# Editing a minibinder against a Vibrio glycerol dehydratase reactivase subunit

Target sequence: MINASENSPCIYLWHTTATLLDRWLPVLHGIEEEGIPVKTSHRANYELNANASEAARLSALGVGIACDETTVVLQQKNLDQNHPLFRITNSETTSYKELKVLGHNAARLVKGLPFK

Starting binder: MKKKYKKQLKQLENFIKNSSESGEIEKESFYASARLAIAMGEKDILKKLAEVFKNIGEDNPDFKEKLEKELEKLKKKGNISLEDFYKVFEKVTN

The target is a Vibrio protein of the glycerol dehydratase reactivase beta/small subunit family, possibly a single domain of it. The site spans Q76 to F86 and the C-terminal stretch from N105 to K116, and offers hydrophobic side chains, charged groups and exposed backbone.

The binder has 94 residues. At the start, its helix 1 runs from target N78 to P114, while helix 2 lies against target L79, L85, F86 and F115. All structures and binding effects here are computational predictions, with no experimental measurement behind them.

## Trial 1: A32Q and R35F

With A32Q and R35F in place, the target is predicted to be engaged far worse than by the running best, which is still the starting design. In that design, binder A32 nestles against target L85, F86 and F115, and binder R35 hydrogen-bonds to the target's L85 backbone. The variant has no reliable pose. Glutamine may crowd the hydrophobic patch, and phenylalanine cannot make arginine's hydrogen bond. Both edits are dropped.

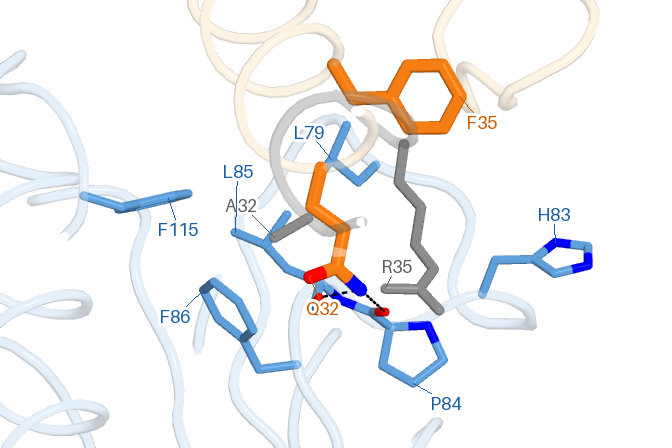
A32Q and R35F near target L85, F86 and F115, with old side chains in gray, new ones in orange and target residues in blue. Here and below, any dashes link polar atoms that lie close in one sampled model; the discussion ignores those that don't recur across predictions.

## Trial 2: Q11N and F15H

Adding Q11N and F15H should make binding weaker. Binder Q11 lies along target G112, L113 and F115 and hydrogen-bonds to the L113 backbone, while binder F15 rests on target P114. The variant cannot be placed with confidence. A shorter amide or a more polar ring could each loosen this grip, and neither is kept.

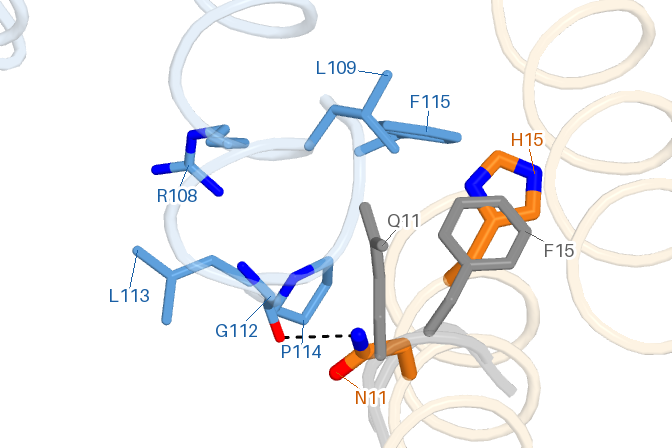
Q11N and F15H beside target G112, L113, P114 and F115.

## Trial 3: Y5D

The Y5D variant, set against the running best, is predicted to be a far weaker binder. Binder Y5 leans on target N78 and hydrogen-bonds to its backbone. Aspartate has less reach and surface, which may explain why no dependable pose emerges in this background. The edit is set aside.

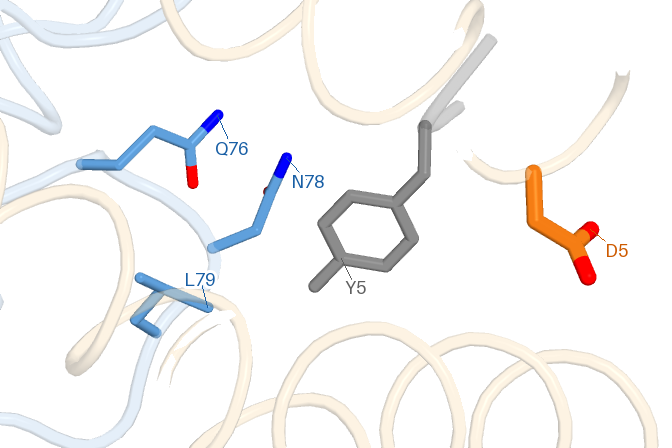
Y5D near target Q76, N78 and L79, with the variant laid onto the earlier design's pose.

## Trial 4: Q8I

With Q8I in place, modelled engagement is worse than with the running best. Binder Q8 hydrogen-bonds to the backbone of target L109, which an isoleucine side chain cannot do. The variant's placement is uncertain, so any compensating contact is unknown. The starting design stays.

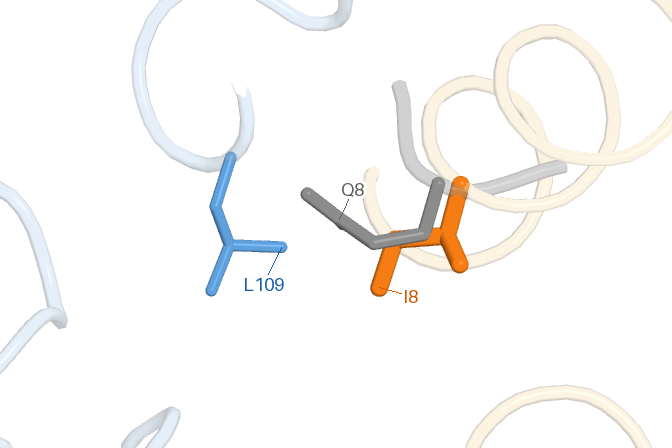
Q8I next to target L109.

## Trial 5: K7F and S29W

Adding K7F and S29W is expected to weaken binding. Binder K7 and S29 hydrogen-bond to the backbone of target V110 and K116, respectively. Bulky rings plausibly disturb these polar contacts, but the variant has no trustworthy pose to confirm it. Both are discarded.

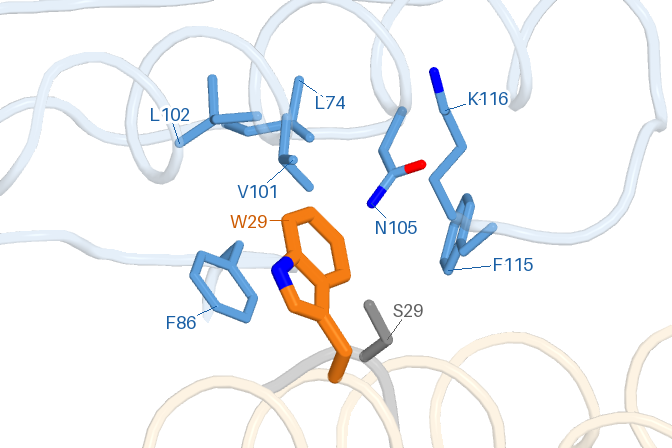
S29W among target F86, N105, F115 and K116.

## Trial 6: K4E, Y5D, Q8I and Q11N

The variant with K4E, Y5D, Q8I and Q11N is a stronger predicted binder than the running best, and replaces it. Where binder K4 touched target N78, E4 forms a salt bridge with target K77. Binder D5 hydrogen-bonds to target N78, and I8 trades the bond to target L109 for contact with Q76.

Binder N11 keeps the glutamine's contacts and adds a backbone-to-backbone hydrogen bond with target G112. Binder N14 also bonds to G112 and N18 reaches target P114, although binder K7 loses its bond to target V110.

Y5D and Q8I each lost alone, and Q11N lost alongside F15H. Their value evidently depends on context, perhaps because helix 1 settles differently when all four change. K4E is not tested alone, so the credit belongs to the set.

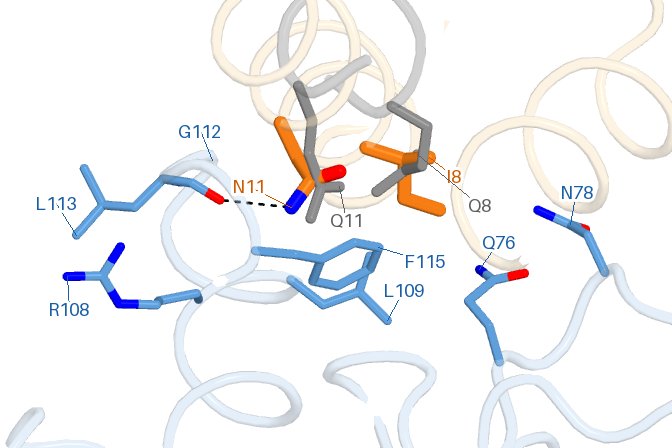
Q11N and Q8I facing target Q76, L109, G112, L113 and F115.

## Trial 7: K7Y, E26A, L36S and E90Y

With K7Y, E26A, L36S and E90Y in place, the target is predicted to be engaged far worse, and no convincing pose is found. In the running best, binder L36 sits among target Q76, L79, L85 and F115. Binder K7 touches target V110, E26 grazes target K116, and E90 makes no lasting contact. Losing the leucine's hydrophobic bulk is a likely cause, though it is not isolated. None is kept.

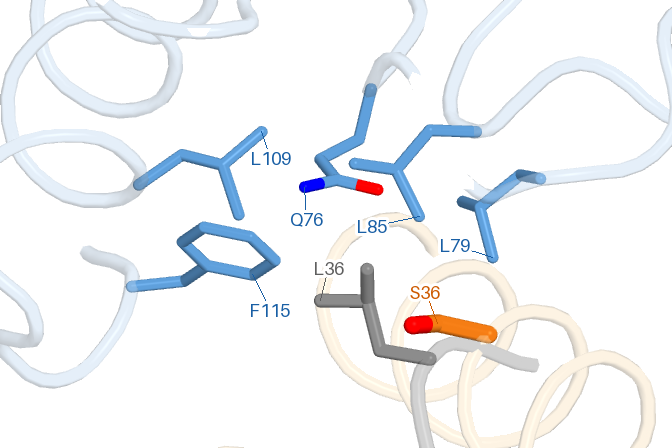
L36S amid target Q76, L79, L85 and F115.

## Trial 8: N14M

Adding N14M should leave binding about the same. Methionine keeps the contact with target P114 but gives up the hydrogen bond to G112. Binder N11 also loses its backbone bond to G112, and binder F15 and A39 lose contacts. Hydrophobic contact with the proline may offset these losses. The running best retains N14.

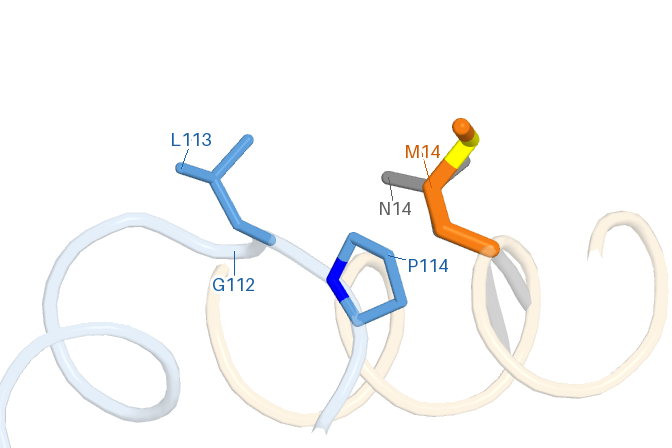
N14M beside target G112, L113 and P114.

## Trial 9: E28Q

The E28Q variant, set against the running best, is a roughly equivalent binder in the prediction. Binder E28 only brushes target F86, whereas neutral glutamine settles against the ring. This contact seems to add little, and the edit is not adopted.

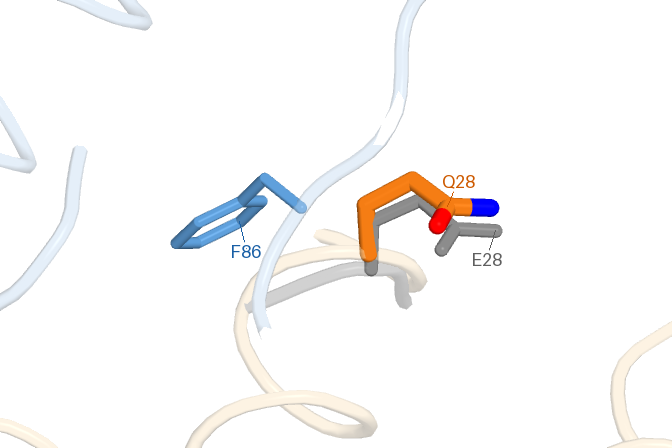
E28Q next to target F86.

## Trial 10: S29Q

With S29Q in place, the target is predicted to be engaged better, making this the running best. Like serine, glutamine touches target F115 and hydrogen-bonds to the K116 backbone. Elsewhere, binder I8 gains target L109 and R35 gains target H83, while binder F15, A32 and L36 lose F115. The longer side chain may preserve the bond while letting the helices sit differently.

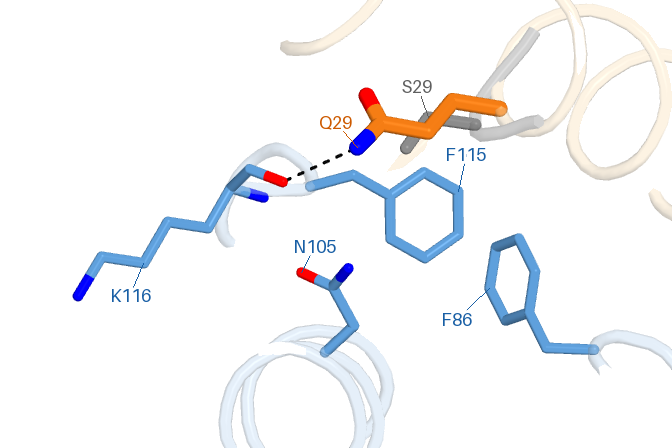
S29Q near target F86, N105, F115 and K116.

## Trial 11: E68V and K75L

Adding E68V and K75L should make binding much tighter, and both are carried forward. These helix 4 positions have no steady target contact before or after. Yet binder Q29 now reaches target F86, binder R35 forms a salt bridge with target D80, and binder L82 also meets D80. The effect appears indirect, perhaps through the packing of the binder's own helices, and cannot be divided between the edits.

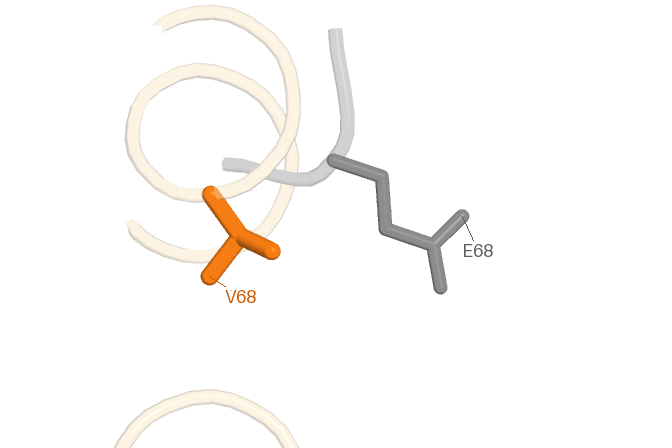
E68V, with the old binder laid onto the new pose and no target residue close enough to draw.

## Trial 12: S33N

The S33N variant is computed to be a far weaker binder than the running best, and is dropped. Both side chains merely skim target F115. However, binder N11 loses target F115, N18 loses P114 and Q29 loses F86, while binder E28 picks up F86. Asparagine may be too large here, nudging its neighbours out of place.

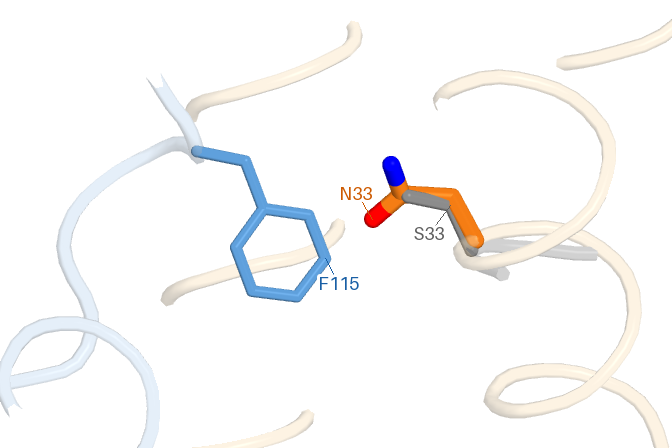
S33N beside target F115.

## Trial 13: F89L

With F89L in place, predicted engagement is far worse, so F89 stays. Neither residue at this helix 5 position holds a steady target contact. Binder M40 gains target N78, but the contacts that appeared in trial 11 disappear, including the salt bridge to target D80. The phenylalanine may brace the binder's fold in a way that leucine cannot.

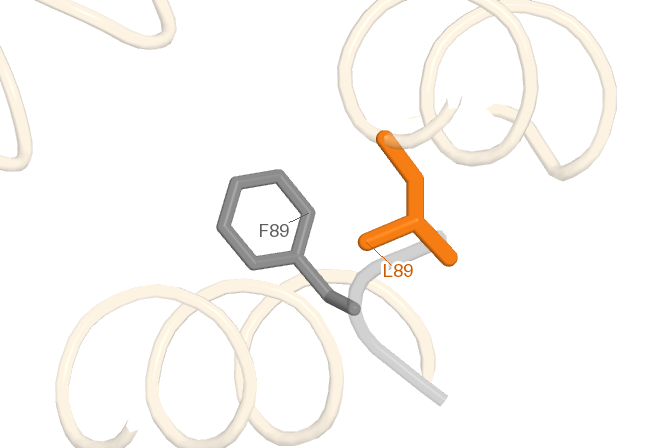
F89L, with the old binder laid onto the new pose and no target residue near enough to show.

## Trial 14: N11E

Adding N11E should make binding much weaker, and the edit is rejected. Binder N11 hydrogen-bonds to the backbone of target G112 and L113 and lies against F115. The variant has no credible pose. Unlike asparagine or the original glutamine, charged glutamate has no side-chain hydrogen-bond donor, and it is probably costly to bury against this loop.

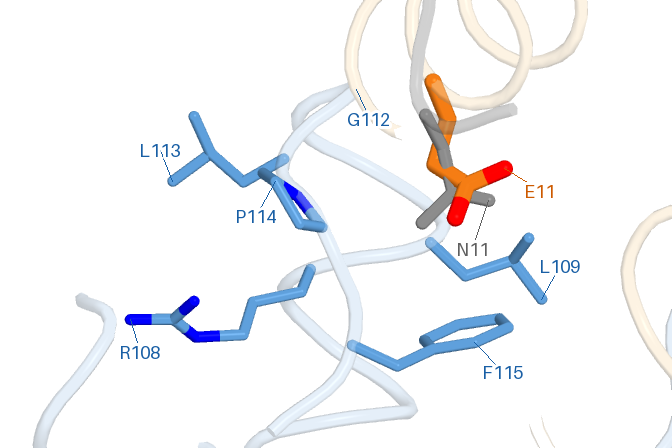
N11E against target G112, L113 and F115.

## Trial 15: I8S

The I8S variant, set against the running best, is a far weaker predicted binder and is not kept. Binder I8 touches target Q76 and L109, while serine only hydrogen-bonds to Q76. Binder R35 also shifts, losing target L79, D80 and its bond to H83, and bonding to the L85 backbone instead. In this arrangement, a new hydrogen bond apparently cannot replace isoleucine's bulk.

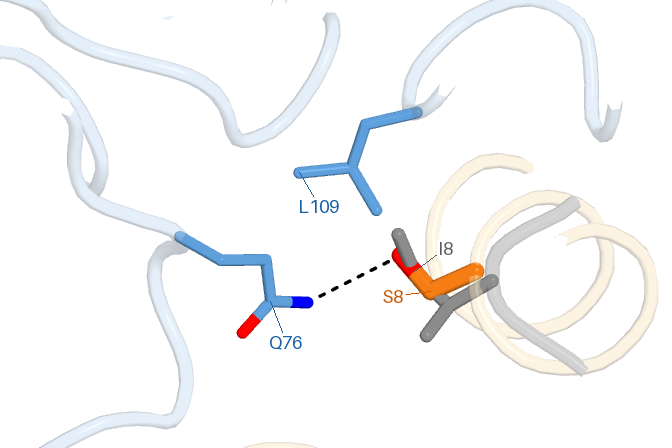
I8S near target Q76 and L109.

## Trial 16: K7E, E28K, R35Q and Y86H

With K7E, E28K, R35Q and Y86H in place, the target is expected to be engaged far worse. Binder R35 bridges to target D80 and bonds to the H83 and P84 backbone, whereas Q35 retains only contact with L79. Binder H86 still touches target H83 but lacks the tyrosine's bond to D80.

Binder E7 loses target V110 and K111, and K28 remains marginal. Stripping target D80 of these partners is a plausible cause, though no edit is isolated. All are discarded.

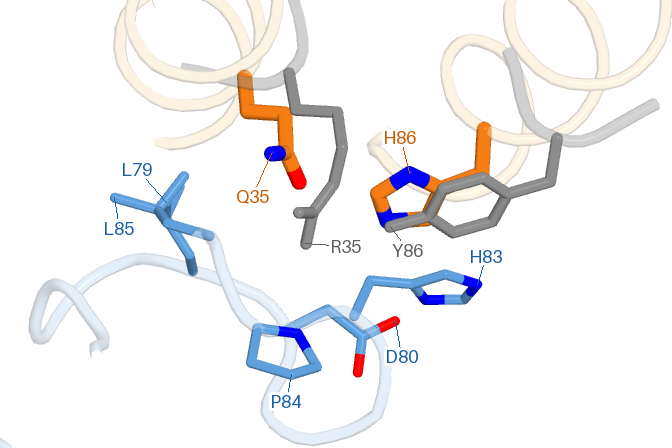
R35Q and Y86H around target L79, D80, H83 and P84.

## Trial 17: I8Y and Q29W

Adding I8Y and Q29W should weaken binding greatly, and neither is kept. Binder I8 fits against target Q76 and L109, and Q29 lies against target F86 and F115 while bonding to K116. The variant's position cannot be resolved. Either large ring may overfill its space; tryptophan at 29 also lost in trial 5, again with a partner edit.

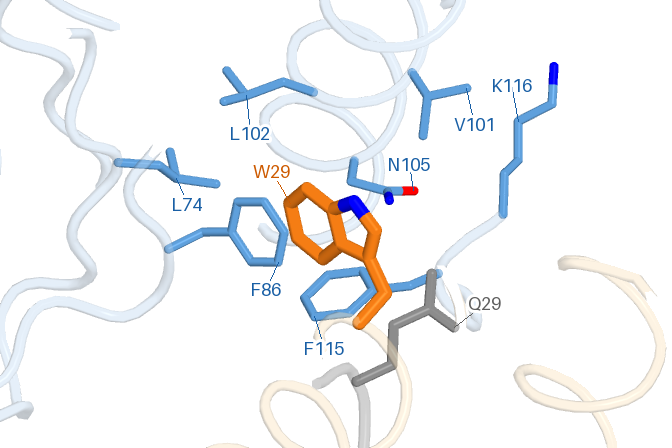
Q29W among target F86, N105, F115 and K116.

## The final design

The overall best comes from trial 11 and carries K4E, Y5D, Q8I, Q11N, S29Q, E68V and K75L. Its interface is modelled with confidence, and its predicted binding is far better than that of the start.

Final binder: MKKEDKKILKNLENFIKNSSESGEIEKEQFYASARLAIAMGEKDILKKLAEVFKNIGEDNPDFKEKLVKELEKLLKKGNISLEDFYKVFEKVTN

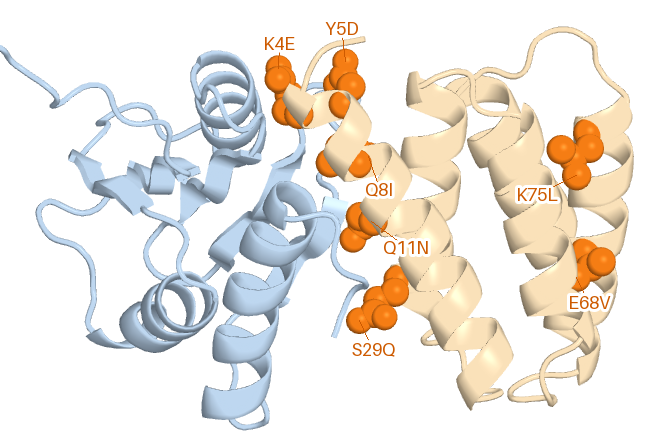
The final complex, with the target in pale blue, the binder in pale orange and side chains that differ from the start as orange spheres.

## What this target wants

On binder helix 1, the predictions favor a combination: acidic residues at 4 and 5 facing target K77 and N78, isoleucine at 8 against target Q76 and L109, and a neutral amide at 11 along the target's G112–L113 backbone. The edits at 5 and 8 help only as part of that set, if at all. Binder position 14 tolerates methionine, and 28 tolerates glutamine.

On helix 2, they favor glutamine at 29 for the target's K116 backbone and serine at 33. The best design also retains alanine at 32 and leucine at 36 over the hydrophobic patch around target L85, and pairs binder R35 and Y86 with target D80, though these are only tested in groups. Away from the interface, the predictions favor binder V68 and L75 together, along with F89.

They disfavor serine at binder position 8, glutamate at 11, asparagine at 33 and leucine at 89. With less certainty, they also argue against large aromatic rings at 7, 8 and 29, and against removing the partners of target D80.